Our target is a pentapeptide repeat-containing protein, a member of a family whose five-residue repeats typically coil into a squarish solenoid. The site is a stretch of loops, together with the start of the chain, that mixes hydrophobic, polar and charged side chains. Facing it is a helical minibinder of 82 residues.

Target sequence: MKTITQEELNKILEEHKLWIESNEEEGKRADLSFTDLCDLDLNDVDLREATLIGADLSYVDLTEADLRYADLSCAKLIEVNLTEDTLIGANLSQASLQGIRGLEMYSIDNIGSFKGKVTYLPKYNKVFAGCWEGNLEEFLERGLEMNKGDNKERTNIVLAYQFFKNQL

Starting binder: GPYDFKKMSNKDILMQLVDSFKDTGVLRSFMVSVMSDEYKFDRLLYVLQNAEKYLGGEVSDEDMERLQDVLDFMEEKYKERQ

Every structure here, and every rise, fall or lack of change in affinity, is a computational estimate and not a measurement. Each design is compared with the parent sequence, meaning the best one so far.

## Glycine 1

We begin by changing the binder's glycine 1 to phenylalanine. The glycine sits in the opening loop and only grazes the target's Cys131.

Predicted affinity stays about the same, so we keep the starting sequence. Phe1 makes no lasting contact, and a large hydrophobic ring presumably adds little without a surface to lie against.

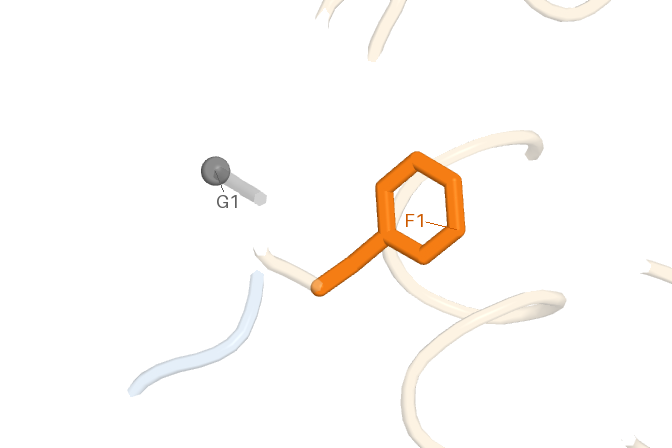
Glycine 1 to phenylalanine, with the old residue gray and the new one orange; target residues are blue in close-ups, but none is near enough to appear here. Each close-up shows one of several predicted models, with close polar atoms joined by dashes; the description keeps to bonds found in a majority of the models.

## Threonine 24 and aspartate 69

This design changes threonine 24 to proline and aspartate 69 to asparagine. Thr24, in helix 2, rests against the target's Thr51, while Asp69, in helix 4, rests against its Lys2.

Predicted affinity rises, and this becomes the parent sequence. Pro24 still touches Thr51, and Asn69 adds a hydrogen bond to the backbone of Lys2. That bond may help, or proline may stiffen the beginning of the helix, but we cannot separate the two edits.

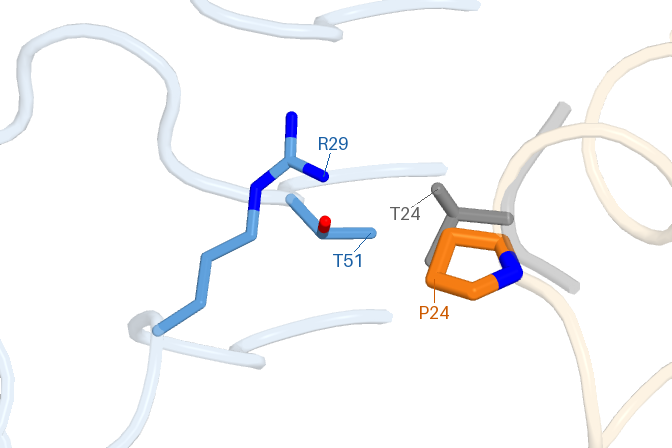
Threonine 24 to proline, with the target's Arg29 and Thr51.

## Positions 28, 33, 35 and 36

In helix 2, we change arginine 28 to histidine, serine 33 to leucine, methionine 35 to proline and serine 36 to lysine. Arg28 lies across the target's Ile53, Asp71 and Ser73, forming a salt bridge with the aspartate. Ser33 brushes Cys131, Met35 touches Cys74 and Gln94, and Ser36 hydrogen-bonds to Gln94.

Predicted affinity falls sharply, and the design is dropped. The binder can no longer be placed reliably, so there are no new contacts to read. Proline within a helix breaks its backbone hydrogen bonding, which makes Pro35 a suspect, though any of the edits could contribute.

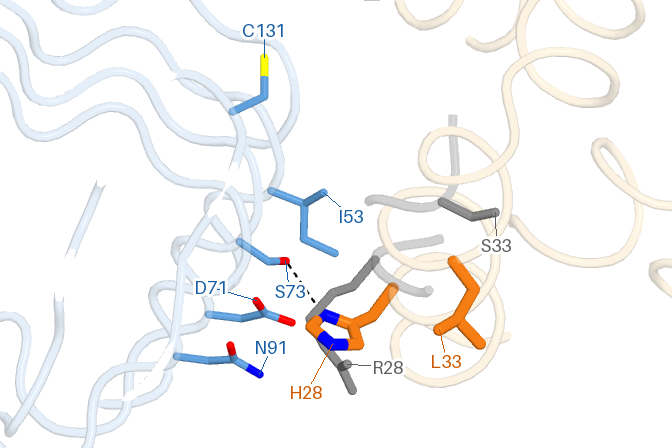
Arginine 28 to histidine and serine 33 to leucine, with target residues including Ile53, Asp71, Ser73 and Cys131.

## Leucine 27

Next is leucine 27 to isoleucine. This helix 2 leucine nestles against the target's Phe34 and Ile53.

The result is a large fall in predicted affinity, and leucine stays. Ile27 touches the same residues, so the contacts do not explain the loss. Isoleucine branches closer to the backbone, and that shape may fit less well here or suit the helix less.

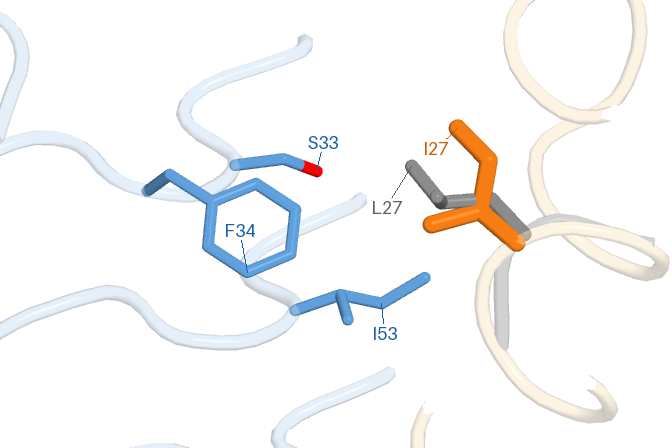
Leucine 27 to isoleucine, with the target's Ser33, Phe34 and Ile53.

## Positions 24, 28, 70 and 73

Here we change proline 24 to lysine, arginine 28 to glutamate, valine 70 to tyrosine and phenylalanine 73 to asparagine. Pro24 meets the target's Thr51, and Arg28 pairs with Asp71. In helix 4, Val70 leans on Phe34, and Phe73 covers Met1, Phe34 and Gly54.

Predicted affinity falls steeply, no dependable binding pose emerges, and the parent sequence stands. Glu28 would bring a negative charge toward Asp71, while the helix 4 edits would reshape the hydrophobic contact around Phe34. Both are plausible causes, and neither is isolated.

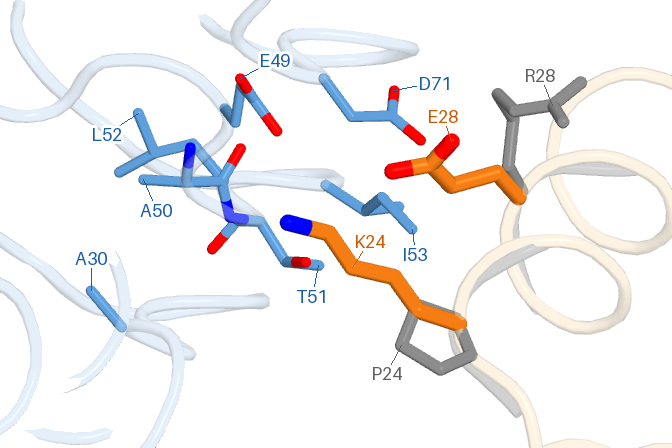
Arginine 28 to glutamate and proline 24 to lysine, laid onto the parent's pose near the target's Thr51, Ile53 and Asp71.

## Positions 33, 36, 69 and 80

The edits are serine 33 to threonine, serine 36 to arginine, asparagine 69 to aspartate and glutamate 80 to tyrosine. The serines contact the target's Cys131 and Gln94 respectively, Asn69 bonds to the Lys2 backbone, and Glu80, in helix 4, forms a salt bridge with Lys76.

Again predicted affinity falls a long way, and we keep none of them. Thr33 and Tyr80 find no steady partner, Arg36 touches Gln94 without the hydrogen bond, and the binder's Val32 loses Cys131. Asp69 touches Met1 and retains the Lys2 backbone bond, so that bond does not require asparagine. The lost salt bridge may be part of the cost.

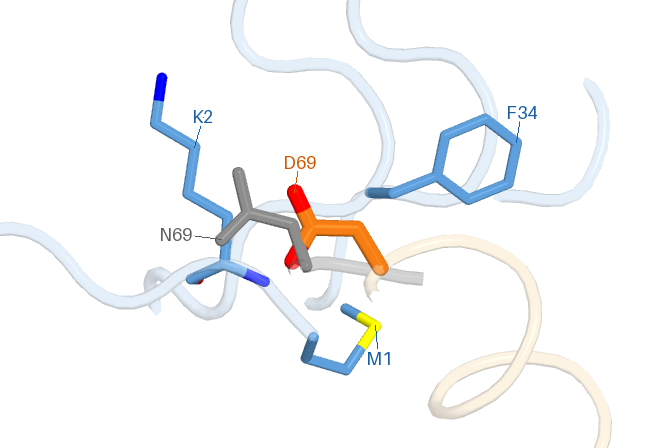
Asparagine 69 to aspartate, with the target's Met1, Lys2 and Phe34.

## Valine 70

Now we change only valine 70 to threonine, where the valine rests on the target's Phe34.

Predicted affinity falls, so valine remains. Thr70 hardly reaches the ring. The two side chains have nearly the same shape, but threonine swaps a methyl group for a hydroxyl, which suggests that this spot prefers a nonpolar surface.

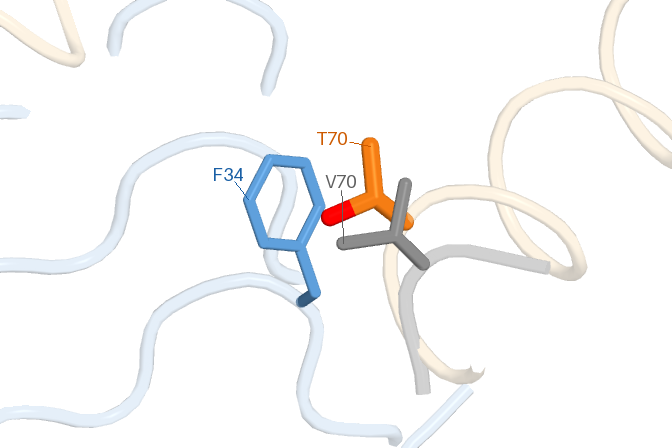
Valine 70 to threonine, beside the target's Phe34.

## Positions 28, 36, 70 and 77

This design changes arginine 28 to glutamate, serine 36 to histidine, valine 70 to glutamate and lysine 77 to aspartate. Their main partners on the target are Asp71, Gln94, Phe34 and Ser96 respectively, the last through a hydrogen bond from helix 4.

A steep fall in predicted affinity rules it out, and its position on the target becomes uncertain. Glu28 may be repelled by Asp71, and Glu70 would put a charge where even threonine is unfavorable, though the blame cannot be divided.

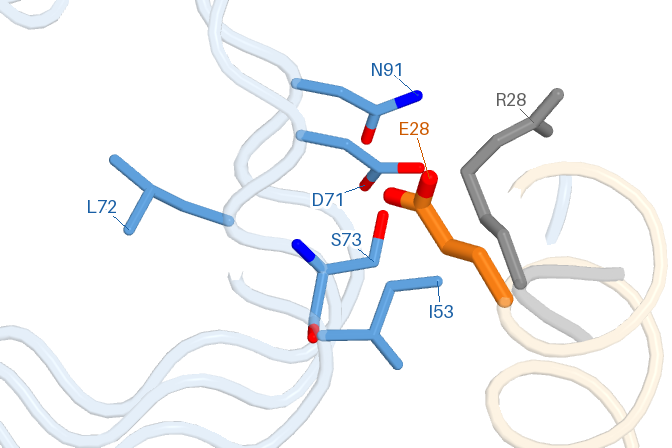
Arginine 28 to glutamate, laid onto the parent's pose near the target's Ile53, Asp71 and Ser73.

## Positions 33, 36, 69 and 70

We change serine 33 to aspartate, serine 36 to aspartate, asparagine 69 to aspartate and valine 70 to methionine. The old residues touch the target's Cys131, Gln94, Lys2 and Phe34, in that order.

Predicted affinity falls far below that of the parent sequence, which we keep. Asp33 has no steady contact, and Asp69 lacks the Lys2 backbone bond. Yet Asp36 still bonds to Gln94 and reaches Gly130, Met70 still meets Phe34, and the binder's Val32 gains Gln94. These contacts hardly explain so large a loss; adding negative charge against an acidic target may matter.

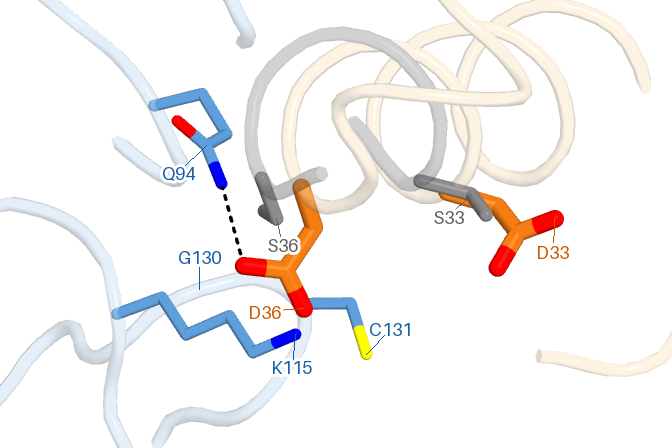
Serine 36 to aspartate and serine 33 to aspartate, with the target's Gln94, Lys115, Gly130 and Cys131.

## Asparagine 10

The next edit is asparagine 10 to aspartate, at a helix 1 position with no steady target contact.

Predicted affinity rises, giving us a new parent sequence. Asp10 makes no lasting contact either, and the binder's Ser36 loses its hydrogen bond to Gln94, so the contacts do not account for the gain. Aspartate often stabilizes the start of a helix, and it may do so here.

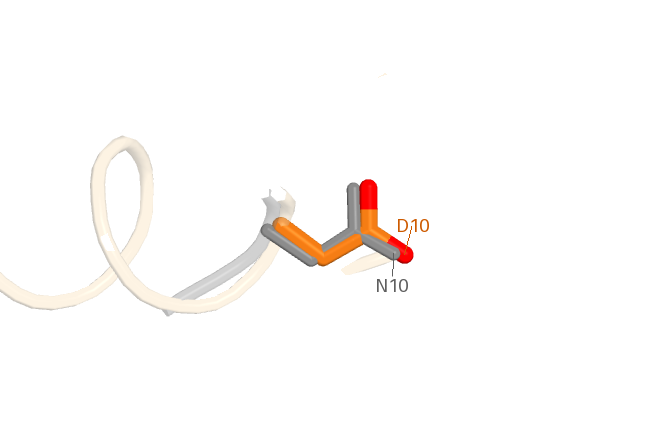
Asparagine 10 to aspartate, with no target residue close enough to draw.

## Arginine 66 and aspartate 72

In helix 4, we change arginine 66 to tyrosine and aspartate 72 to glutamate. Arg66 has no steady partner in the current parent sequence, and Asp72 hydrogen-bonds to the backbone of the target's Met1.

Predicted affinity holds level, and the edits are not kept. Tyr66 bonds to the target's Asp31 and touches Phe34, while Glu72 preserves the Met1 bond. Elsewhere, the binder's Val32 gains Gln94, but Asn69 loses its backbone bond to Lys2. The gains and the loss may cancel.

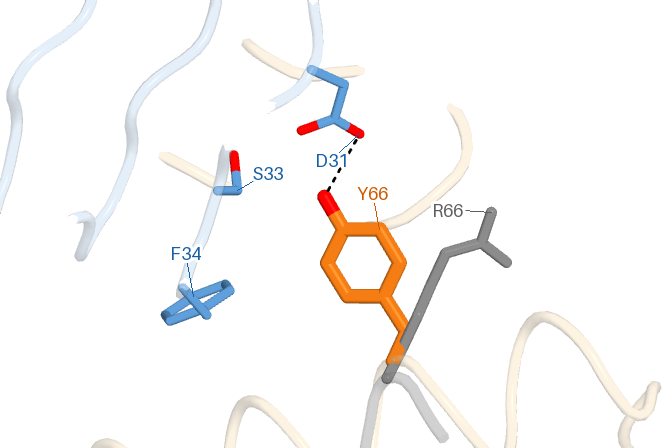
Arginine 66 to tyrosine, with the target's Asp31, Ser33 and Phe34.

## Aspartate 19

We change aspartate 19 to glutamate, at another helix 1 position without a steady target contact.

There is no real change in predicted affinity, so aspartate stays. Glu19 keeps the charge and remains clear of the target, which probably explains the tolerance. A backbone hydrogen bond appears between the binder's Ser36 and the target's Gly116, without evident benefit.

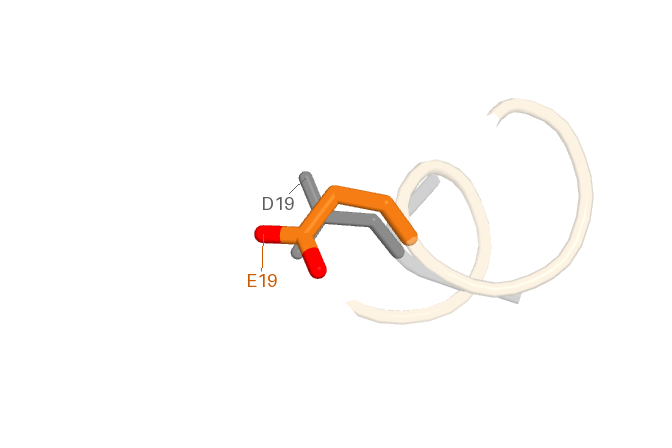
Aspartate 19 to glutamate, with no target residue close enough to draw.

## Phenylalanine 73

Consider phenylalanine 73 to glutamine. The ring lies against the target's Met1, Phe34 and Gly54.

Predicted affinity falls, and the edit is discarded. Gln73 still touches Met1 and Phe34 and bonds to the backbone of Cys74, while the binder's Asn69 gains Met1. But the Gly54 contact is gone. Glycine leaves room for a flat ring to approach the backbone, and the new hydrogen bond apparently cannot replace that packing.

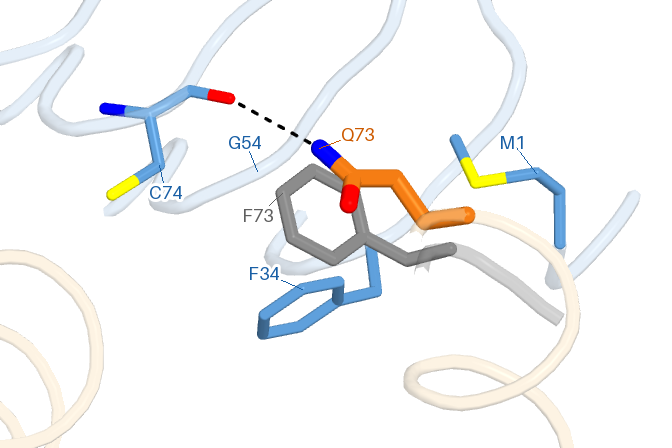
Phenylalanine 73 to glutamine, with the target's Met1, Phe34, Gly54 and Cys74.

## Asparagine 69 and aspartate 72

Here the edits are asparagine 69 to glutamate and aspartate 72 to tryptophan. The old residues hydrogen-bond to the target's backbone at Lys2 and Met1 respectively.

Predicted affinity is essentially unchanged, as is our choice of parent sequence. Both backbone bonds disappear, but Glu69 forms a salt bridge with Lys2, and Trp72 lies against Met1 and Lys2. Among other shifts, the binder's Arg66 pairs with the target's Asp31, and Lys77 lets go of Ser96. This edge of the site seems to accept different chemistries about equally.

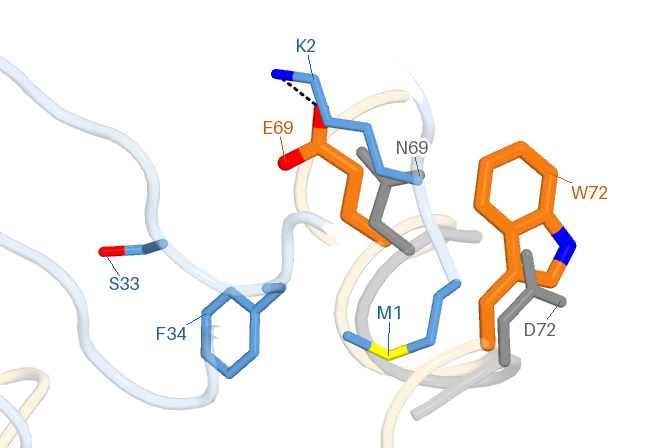
Asparagine 69 to glutamate and aspartate 72 to tryptophan, with the target's Met1, Lys2, Ser33 and Phe34.

## Proline 2

Back in the binder's opening loop, we change proline 2 to leucine. The proline has no steady contact with the target.

Predicted affinity neither rises nor falls appreciably, and proline is retained. Leu2 finds no partner either, so this position probably contributes little to the interface.

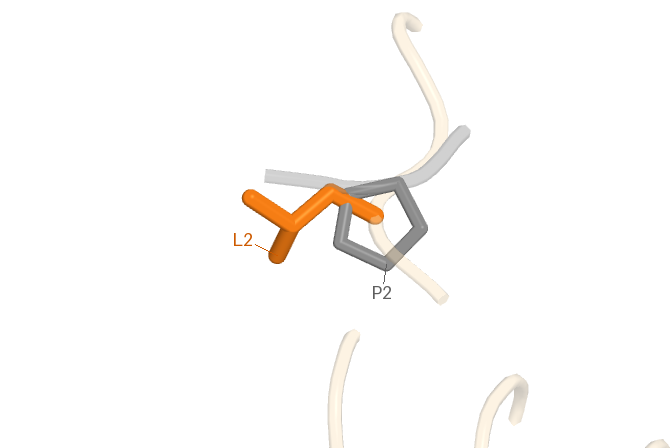
Proline 2 to leucine, with no target residue close enough to draw.

## Phenylalanine 73 again

This time the edit is phenylalanine 73 to tyrosine, at the ring that covers the target's Met1, Phe34 and Gly54.

Predicted affinity stays about level, and we continue with phenylalanine. Tyr73 keeps those contacts, touches Cys74 and bonds to its backbone, while the binder's Lys77 gains contact with Lys76. Glutamine makes a bond to the same backbone and fares worse, so the aromatic ring appears to be what counts.

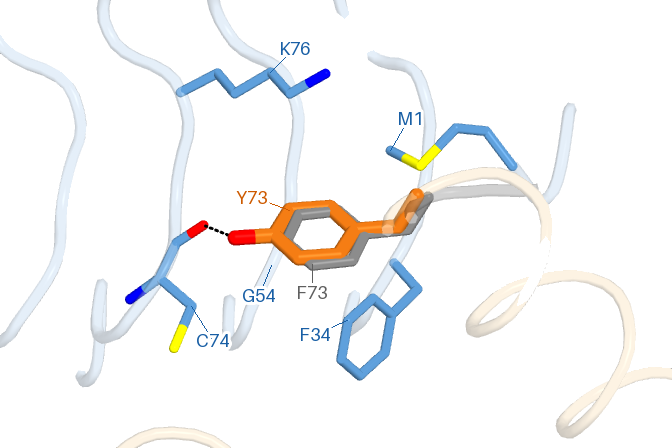
Phenylalanine 73 to tyrosine, with the target's Met1, Phe34, Gly54, Cys74 and Lys76.

## Positions 6, 12, 28 and 35

We change lysine 6 to serine, aspartate 12 to glutamate, arginine 28 to serine and methionine 35 to isoleucine. Lys6, in the opening loop, and Asp12, in helix 1, have no steady target contact. Arg28 spans the target's Ile53, Asp71 and Ser73, with its salt bridge to Asp71, and Met35 meets Cys74 and Gln94.

Predicted affinity rises, and all four edits enter the parent sequence. Ser6 and Glu12 stay clear of the target. Ser28 still touches Ile53 and now hydrogen-bonds to Asp71 and Ser73, while Ile35 keeps methionine's partners. Shorter side chains may settle more snugly with less motion to lose, though no single edit can take the credit. The salt bridge, at least, proves dispensable in this model.

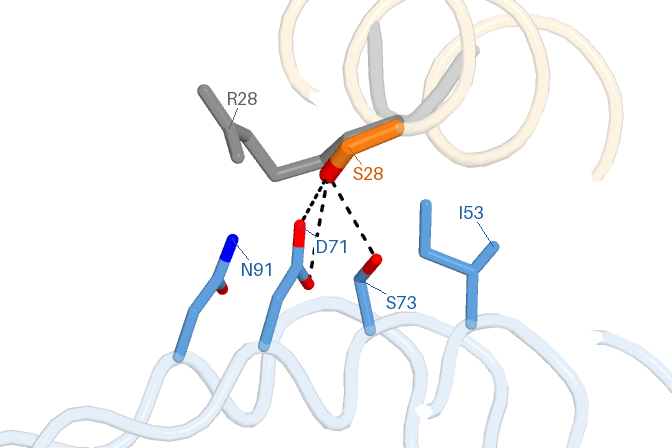
Arginine 28 to serine, with the target's Ile53, Asp71, Ser73 and Asn91.

## Isoleucine 35 and glutamate 80

This design changes isoleucine 35 to tyrosine and glutamate 80 to asparagine. Ile35 sits against the target's Cys74 and Gln94, and Glu80 pairs with Lys76.

Predicted affinity falls, and neither edit is kept. Tyr35 touches the same residues, but Asn80 has no steady partner, and the binder's Lys77 loses its bond to Ser96. Both designs that remove the Glu80 salt bridge fare worse, which hints at its value, although tyrosine's bulk could also be responsible here.

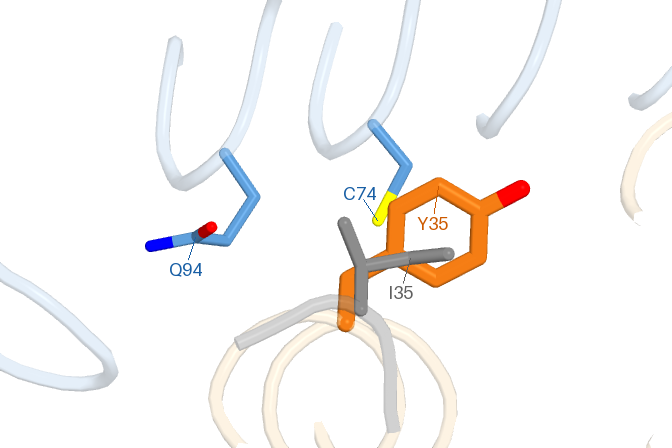
Isoleucine 35 to tyrosine, with the target's Cys74 and Gln94.

That leaves the design that introduced Ser28 as the best overall. It differs from the start by Ser6, Asp10, Glu12, Pro24, Ser28, Ile35 and Asn69. Its predicted affinity is far higher, and its interface is modelled with confidence.

Final binder: GPYDFSKMSDKEILMQLVDSFKDPGVLSSFMVSVISDEYKFDRLLYVLQNAEKYLGGEVSDEDMERLQNVLDFMEEKYKERQ

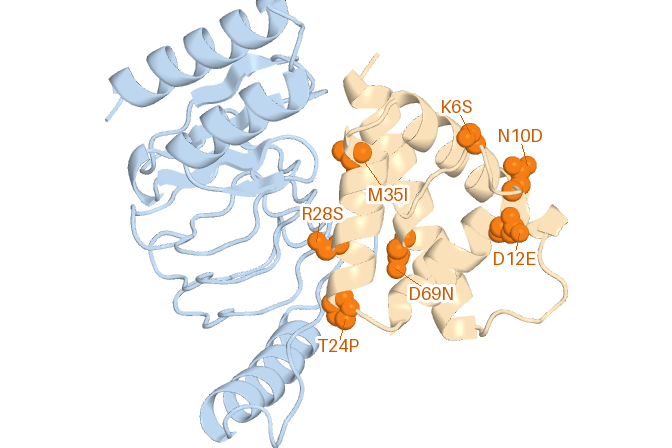
The final complex, with the target pale blue, the binder pale orange and the side chains that differ from the start as orange spheres.

So what does this target want? The predictions favor hydrophobic side chains from helices 2 and 4 gathered around its Phe34 and Ile53. On the binder, that means leucine at 27, nonpolar valine at 70 and an aromatic ring at 73. Met31 also lies on this patch, and Val32 meets the target's Ser93 and Cys131, though neither is tested by an edit.

Around that center, the best model has a small hydrogen-bonding serine at 28 facing Asp71 and Ser73, and an aliphatic side chain at 35 against Cys74 and Gln94. The binder's Glu76 and Glu80 pair with the target's Lys76, and Lys77 bonds to Ser96. Positions 69 and 72 hold the start of the target chain and appear more adaptable.

The predictions argue against isoleucine at 27, threonine at 70 and glutamine at 73. More tentatively, since these edits come in groups, they disfavor negative charge at 28, proline at 35 and loss of the glutamate at 80. Extra contacts alone do not reliably raise predicted affinity, so the models favor preserving the hydrophobic fit first and adjusting the polar contacts around it.